An antibody Fv against a DUF4145 domain-containing protein

The target was a DUF4145 domain-containing protein from unclassified Candidatus Peregrinibacteria, possibly just one domain of it.

Target sequence: MRKRILLHWEHVDLLKDPVRKVLEADKVLDQALAARGYKGSLGEKLQKAGPRFSDLDAVWRAHKLRNRIAHEPGADISASQSAAAVAAFHRAVSDLL

Starting Fv, numbered sequentially along each chain: VH: QVQLQQSGAELVRPGTSVKISCKASGYTSTSFGIGWVKQRPGHGLEWIGDIYFSDGDTNYNEKFKGKATLTADTSSSTAYMQLSSLTSEDSAVYFCATGQPNPKYWGQGTTLTVSS VL: DIQMTQSSSSFSVSLGDRTTITCKASEDIESELAWFQQKPGNAPRLLISGASNLETGVPSRFSGSGSGKDYTLSITSLQTEDVATYYCQQSYSELDTFGGGTKLEIK

The predicted pose of the binder on its target:
Amino acid sequence: MRKRILLHWEHVDLLKDPVRKVLEADKVLDQALAARGYKGSLGEKLQKAGPRFSDLDAVWRAHKLRNRIAHEPGADISASQSAAAVAAFHRAVSDLL
Amino acid sequence: QVQLQQSGAELVRPGTSVKISCKASGYTSTSFGIGWVKQRPGHGLEWIGDIYFSDGDTNYNEKFKGKATLTADTSSSTAYMQLSSLTSEDSAVYFCATGQPNPKYWGQGTTLTVSS
Amino acid sequence: DIQMTQSSSSFSVSLGDRTTITCKASEDIESELAWFQQKPGNAPRLLISGASNLETGVPSRFSGSGSGKDYTLSITSLQTEDVATYYCQQSYSELDTFGGGTKLEIK
Repeated sequence: MRKRILLHWEHVDLLKDPVRKVLEADKVLDQALAARGYKGSLGEKLQKAGPRFSDLDAVWRAHKLRNRIAHEPGADISASQSAAAVAAFHRAVSDLL
Repeated sequence: QVQLQQSGAELVRPGTSVKISCKASGYTSTSFGIGWVKQRPGHGLEWIGDIYFSDGDTNYNEKFKGKATLTADTSSSTAYMQLSSLTSEDSAVYFCATGQPNPKYWGQGTTLTVSS
Repeated sequence: DIQMTQSSSSFSVSLGDRTTITCKASEDIESELAWFQQKPGNAPRLLISGASNLETGVPSRFSGSGSGKDYTLSITSLQTEDVATYYCQQSYSELDTFGGGTKLEIK
């Protein structure tokens, strides 16, 4: 579990595209939550796992940005928006390991 | 405990601008954002937009682009909403709110009256 | 842009009755939905997050259900203090859109 999560995060670090980094980081968080036994959509998992995160507000902000990207074709984000969301997801994944 | 304190009621003339403040207290981090909501008498709640203290990033409801401008002063933990080119349609109670995933903490509301 | 529709603008209900309020999203919001209660002169109060998660201090006669595009707030054994306007809100996207509101009145 921990090894798979960490390897998947190394892939996130290699991505260059801001949108792809956010989407992939979101998948790693979902994977880490599933490995902890949380069920449902990522949003449902976040609702239940909230107390585990050191910065819950940042995780929800990143999740909402990911939702916009996933459902709006051609959505574009700045490098700084991507970096903030990816950092929030990384911290959240680390809080679960 | 998180608390939001808004500036007082405003009575203004059409065509002018107004700036409403929302001071946040009780936070332990800078990752939070302040959202703004409009409510006219007999109407529902309209989300105007939000701003994050950590980076000043904003999201606007398209309906309010050009009408509302959101800014934040991190040193005072105060968010601001400026409403421009005021008309009678801008007369409403305006709330600031914060919380994720949904706004749990609300300011007391600021009544804006635009009267000729 | 996700639109939230509450089909009824008001209900007249009797004390002690069970009542339901519905909310429909224009697209699947994956249960990322909240319910708010607002009484005249006050700010909205968060009742339910994540479609079904009751906030601390909210009476257990309130419950939420639904998924996809269709959501319901239920109040069992209506009390006088439950007379208010109720709003749904989607929190799926960064633009936290509200429904038009449903006002409960005592008949």

All structures and binding effects here were predicted from computer models, and none was measured.

The first design combined VH Y52E+VL G50A. In CDR-H2, VH Y52 had packed on the target's R61, while VL G50 in CDR-L2 only grazed the target's Q47. The predicted effect was to weaken binding, so the starting Fv remained the baseline. The glutamate formed a salt bridge with R61 and the alanine packed on the target's E44. However, the glutamate also lay close to the target's D57, and repulsion between these acids may have outweighed the new bridge.

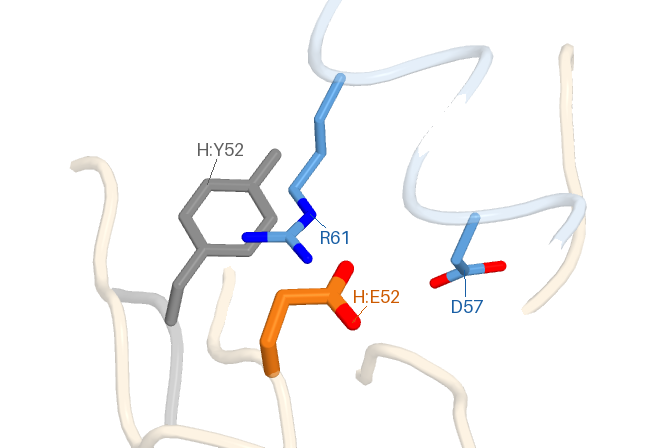
VH Y52E beside target D57 and R61, with the old side chain gray, the new one orange and target residues blue. Throughout, dashed lines are the polar contacts of just the one model drawn; some don't hold up in repeat predictions, and the text doesn't count them.

VH P101F replaced a CDR-H3 proline that packed on the target's W60 and hydrogen-bonded through its backbone to the target's K64. Taken alone, this variant was predicted to bind far less tightly than the baseline. The phenylalanine reached target L46, Q47, L56 and W60, but the backbone bond moved to W60, and neighboring VH Q100 lost its packing on target D57 and W60. A bulky ring in place of a rigid proline probably unsettled the loop.

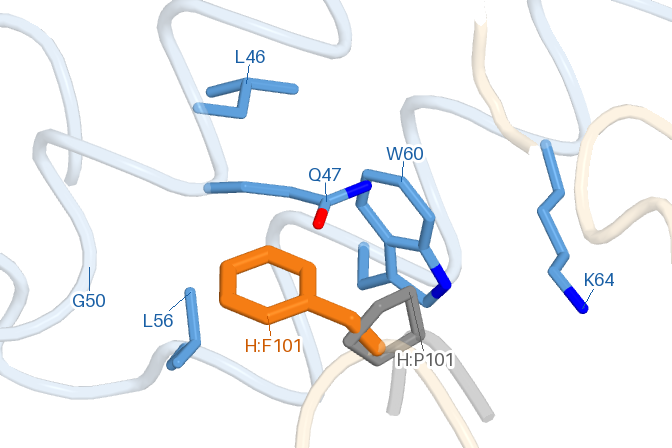
VH P101F among target L46, Q47, L56, W60 and K64.

VL S91A removed a hydroxyl from a CDR-L3 residue that only brushed the target's K64. The swap was predicted to leave the Fv about as good a binder as the baseline, and was not kept. Alanine was equally remote from K64, suggesting that the hydroxyl contributed little.

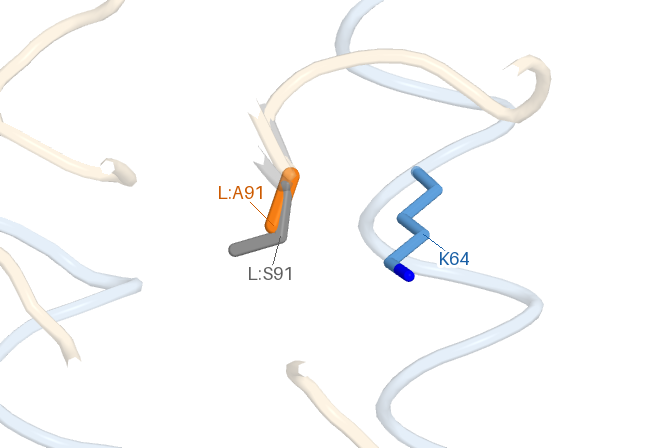
VL S91A near target K64.

VL Y92Q altered a CDR-L3 tyrosine that packed on the target's N67 and H71, bonding to N67 through its backbone and also hydrogen-bonding to H71. In the prediction, the swap weakened binding. Glutamine kept the packing and the backbone bond but lost the bond to H71, and VL E94 stopped packing on the target's R68. A flexible amide may have supported this loop less well than the ring.

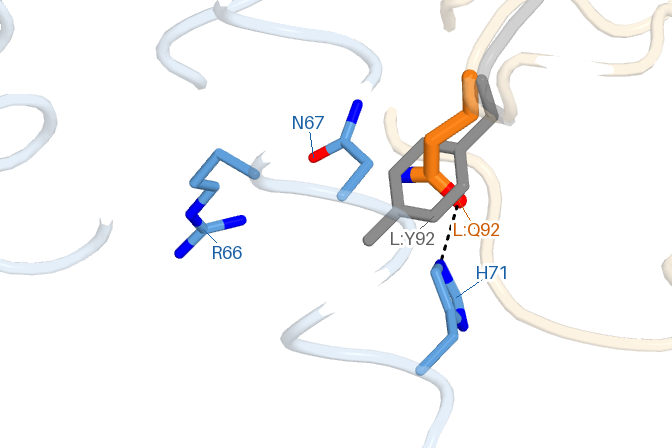
VL Y92Q beside target R66, N67 and H71.

VL E94Y+D96Y exchanged two CDR-L3 acids. VL E94 had packed on target K64, L65 and R68 and formed a salt bridge with R68, while VL D96 bridged to K64. This variant was expected to bind far less tightly than the baseline. The tyrosines packed on R68 and K64 respectively, but both salt bridges disappeared. This basic patch apparently needed opposite charge more than aromatic surface.

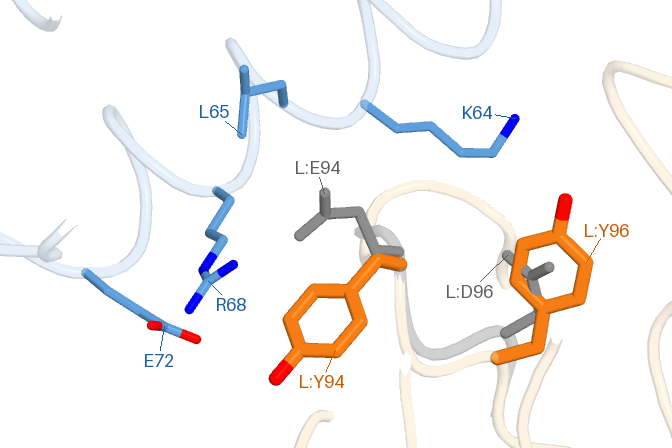
VL E94Y+D96Y facing target K64, L65 and R68.

VH F32Y+P101W paired a swap in CDR-H1, where phenylalanine only skimmed the target's D57, with another replacement of the proline on the target's W60. Against the baseline, the pair was predicted to make a poorer binder. The tyrosine packed on D57 and the tryptophan on target G43, Q47 and W60. As with VH P101F, VH Q100 lost its packing on D57 and W60, again pointing to bulk at VH 101 as the likely problem.

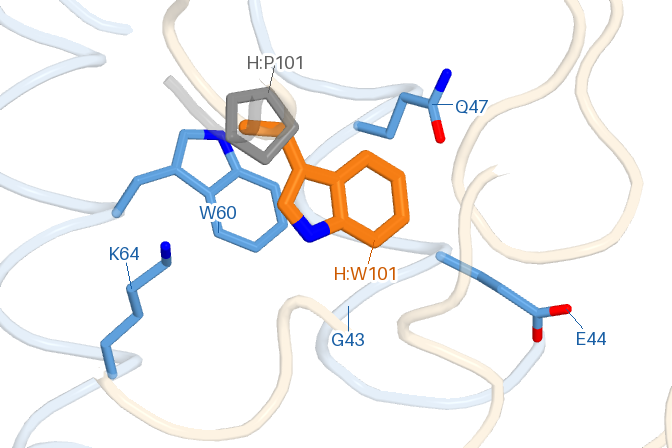
VH P101W among target G43, E44, Q47, W60 and K64.

VH F32R put a positive charge at the same CDR-H1 position on the fringe of the target's D57. Its predicted effect was to leave binding much as it was, and the baseline stood. Arginine stayed on the fringe and formed no salt bridge, so proximity to an acid was apparently not enough.

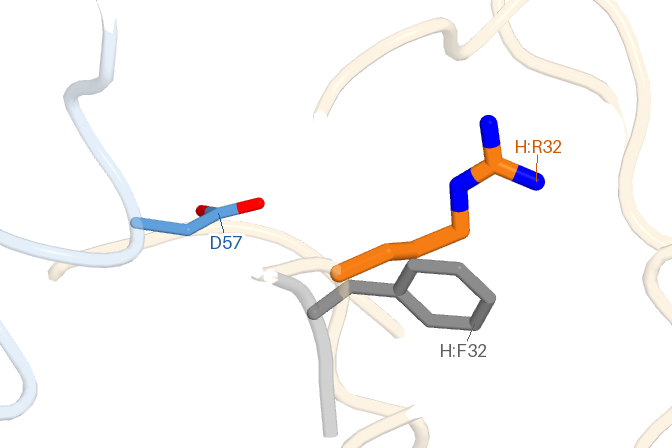
VH F32R near target D57.

VH F32I replaced that loosely engaged phenylalanine with a smaller, branched side chain. Taken alone, the variant was predicted to bind more tightly, and it became the baseline. Isoleucine itself hardly reached the target's D57, but VH S29 now hydrogen-bonded to target D55 and D57 and packed on D57. The benefit was probably indirect, through the positioning of CDR-H1.

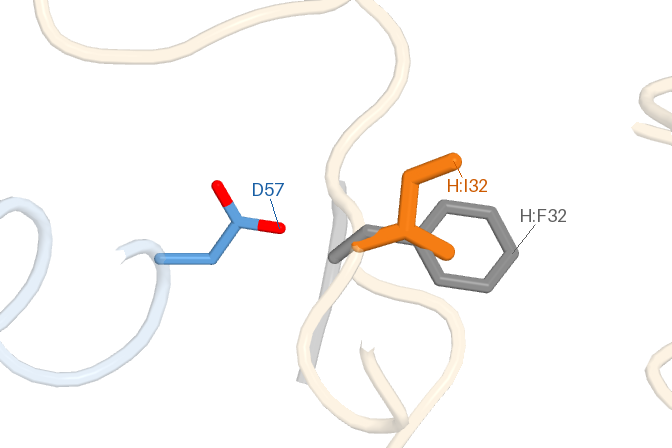
VH F32I near target D57.

The next design was VH S31H+VL E32Y+VL D96Y. In CDR-H1, VH S31 had hydrogen-bonded to target D55 and packed on target D57 and A58. VL E32 in CDR-L1 had bonded to target H63 and N67, and VL D96 had bridged to target K64. The predicted result was a far poorer binder than the baseline. The histidine kept the D55 bond, but VH S29 lost its bond to D57. VL Y32 bonded to H63 and the backbone of target G43 while giving up N67, and VL Y96 offered K64 only a neutral hydrogen bond. Losing both acids was a plausible cause, though no swap was isolated.

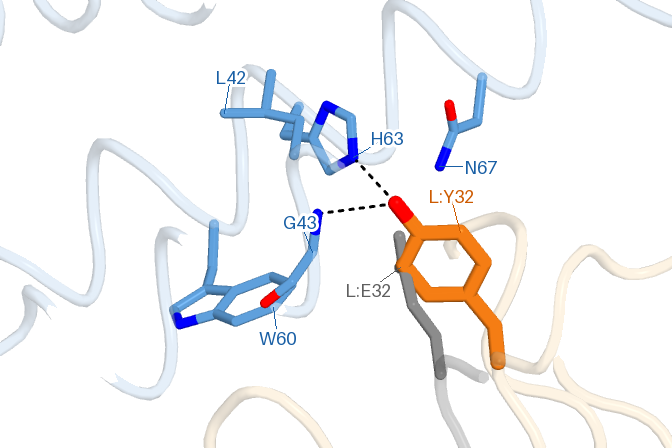
VL E32Y among target G43, W60, H63 and N67.

VL S49E+Y92L+S93H changed a framework serine at the edge of the target's Q47, the tyrosine on target N67 and H71, and a CDR-L3 serine just within reach of target K64. Together they left predicted binding about where it was, and were not kept. The glutamate packed on Q47 and the histidine on target N67 and R68. Leucine, like glutamine earlier, kept the packing and backbone bond without bonding to H71, and VL E32 lost target H63. Gains and losses may have cancelled.

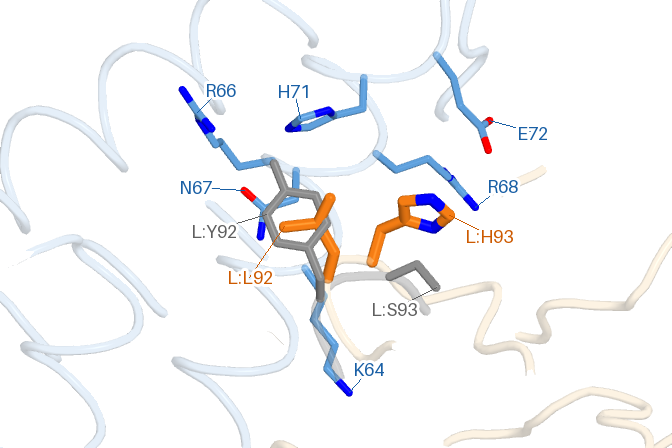
VL Y92L+S93H beside target K64, N67, R68 and H71.

VH S31H+D57R changed the serine bonded to the target's D55 and reversed the charge of a CDR-H2 aspartate bridged to the target's R61. This variant was expected to bind less tightly than the baseline. The arginine made little contact and the bridge vanished. The histidine kept its D55 bond, but VH S29 lost its hold on target D55 and D57. Either a disturbed CDR-H1 or a positive charge near R61 could have been responsible.

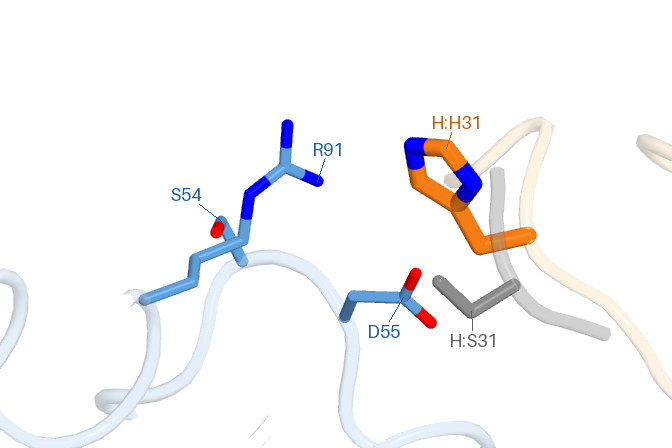
VH S31H near target S54, D55 and R91, with the old binder laid onto the new pose.

VH G33A+VL N53T altered a CDR-H1 glycine with no steady target contact and a CDR-L2 asparagine that grazed the target's Q47. The pair was predicted to make a better binder and became the baseline. Threonine packed on Q47, while alanine only approached target D57. Elsewhere, VH Q100 packed on target L56 and VL E30 bridged to target R66. Closer packing or a stiffer CDR-H1 may have helped, but the two swaps were not tested separately.

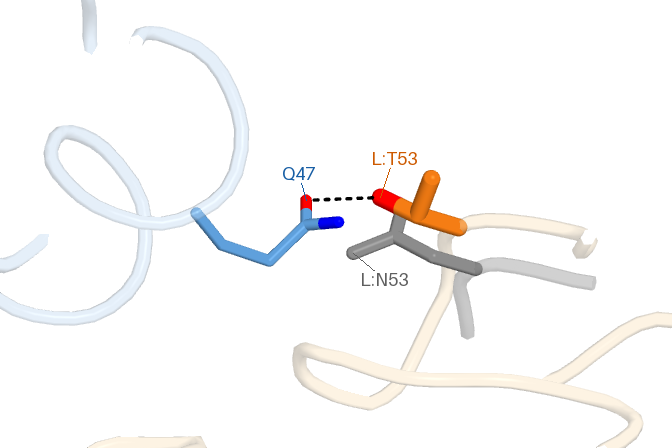
VL N53T beside target Q47.

VH S31M+VH P101I+VL E94W replaced the serine bonded to target D55, the proline now resting on target Q47 and W60, and the glutamate bridged to target R68. Their predicted effect was to weaken binding severely, and the baseline stood. No reliable bound arrangement emerged, so contacts could not explain the result. Chemically, the design had given up a hydrogen-bonding hydroxyl, a loop constraint and a charge at once.

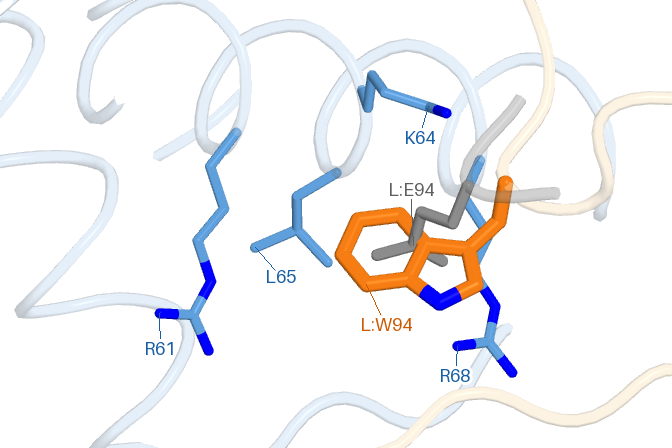
VL E94W near target R61, K64, L65 and R68.

VH S31N+I32M changed the serine on target D55, D57 and A58 and the neighboring isoleucine, which scarcely met D57. The variant was predicted to bind about as tightly as the baseline and was not kept. Asparagine preserved the D55 bond, and methionine remained peripheral. VH Y27 gained a hydrogen bond to target D57 as VH S29 lost one, possibly an even trade.

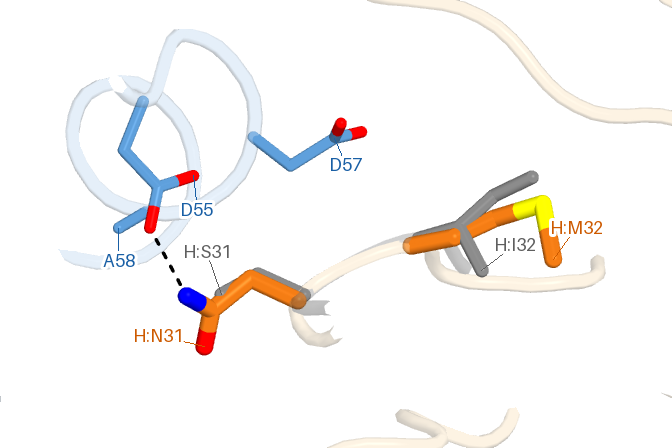
VH S31N+I32M beside target D55, D57 and A58.

VH T30A+VH D57G+VL S31N changed a CDR-H1 threonine without steady contacts, the aspartate bridged to target R61, and a CDR-L1 serine packed on target E44. The combination was predicted to make a better binder and became the baseline. The alanine and glycine made little contact, but asparagine hydrogen-bonded to E44. VH Q100 and the VH A33 backbone bonded to target D57, and the VL G50 backbone to target Q47. These bonds may have outweighed the lost salt bridges of VH D57 and VL E30, particularly as VH D55 still paired with R61.

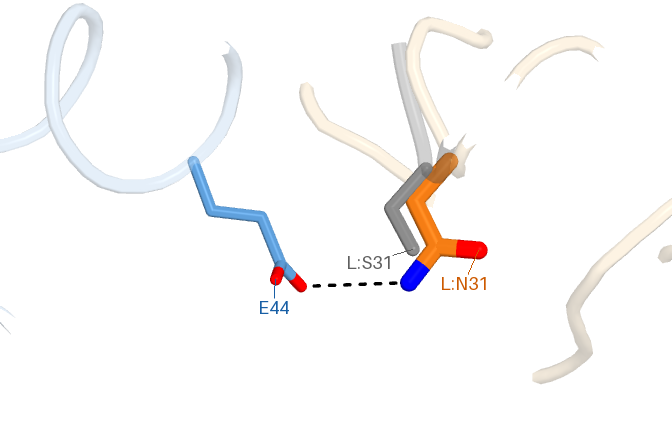
VL S31N beside target E44.

VH S31H+VL N31K+VL S91Q replaced the serine bonded to target D55, the new asparagine bonded to target E44, and the serine near target K64. The predicted effect was weaker binding. Lysine formed a salt bridge with E44 and glutamine stayed marginal, but histidine lost both the D55 bond and the packing on target A58. That loss may have exceeded the value of the bridge.

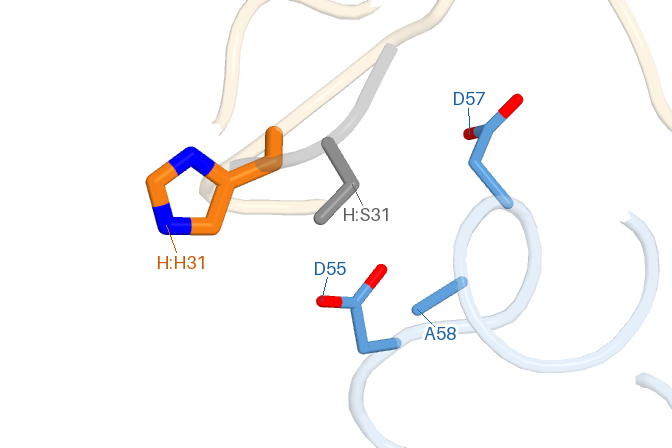
VH S31H near target D55, D57 and A58.

The best design overall therefore carried VH T30A+F32I+G33A+D57G and VL S31N+N53T. It had a confidently modelled interface and was predicted to bind far better than the starting Fv.

Final sequence: VH: QVQLQQSGAELVRPGTSVKISCKASGYTSASIAIGWVKQRPGHGLEWIGDIYFSDGGTNYNEKFKGKATLTADTSSSTAYMQLSSLTSEDSAVYFCATGQPNPKYWGQGTTLTVSS VL: DIQMTQSSSSFSVSLGDRTTITCKASEDIENELAWFQQKPGNAPRLLISGASTLETGVPSRFSGSGSGKDYTLSITSLQTEDVATYYCQQSYSELDTFGGGTKLEIK

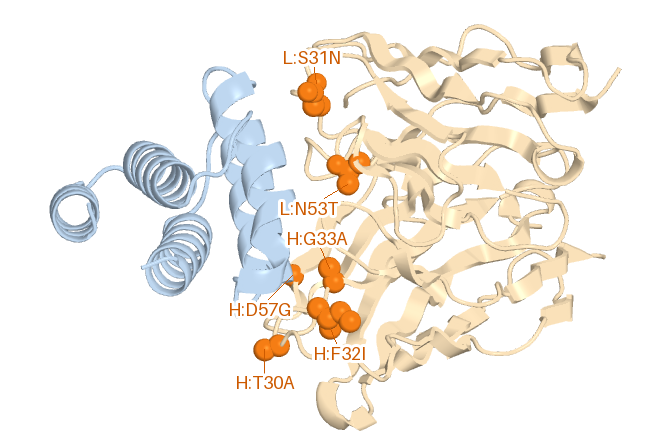
The final complex, with the target pale blue, the binder pale orange and side chains differing from the start shown as orange spheres.

The predictions favored acids at VL E94 and VL D96 for the target's R68 and K64. The best design also kept VL E32 on target H63 and N67, VL Y92 on target N67 and H71, and VH Y52 and VH D55 on target R61. The target's acids were met by neutral hydrogen-bond donors: VH S29, VH S31, VH Q100 and the VH A33 backbone at D55 and D57, and VL N31 at E44. Proline was preferred at VH 101, holding target W60 alongside VH Q100, and isoleucine at VH 32 seemed to help indirectly.

The predictions disfavored large rings at VH 101, glutamine at VL 92, and aromatics in place of the CDR-L3 acids. They also argued against designs with histidine or methionine at VH 31, glutamate at VH 52 or arginine at VH 57, although those swaps were only seen in combination. On this target, an added contact or salt bridge was no guarantee of better predicted binding, and the favored designs used modest swaps that let neighboring residues engage.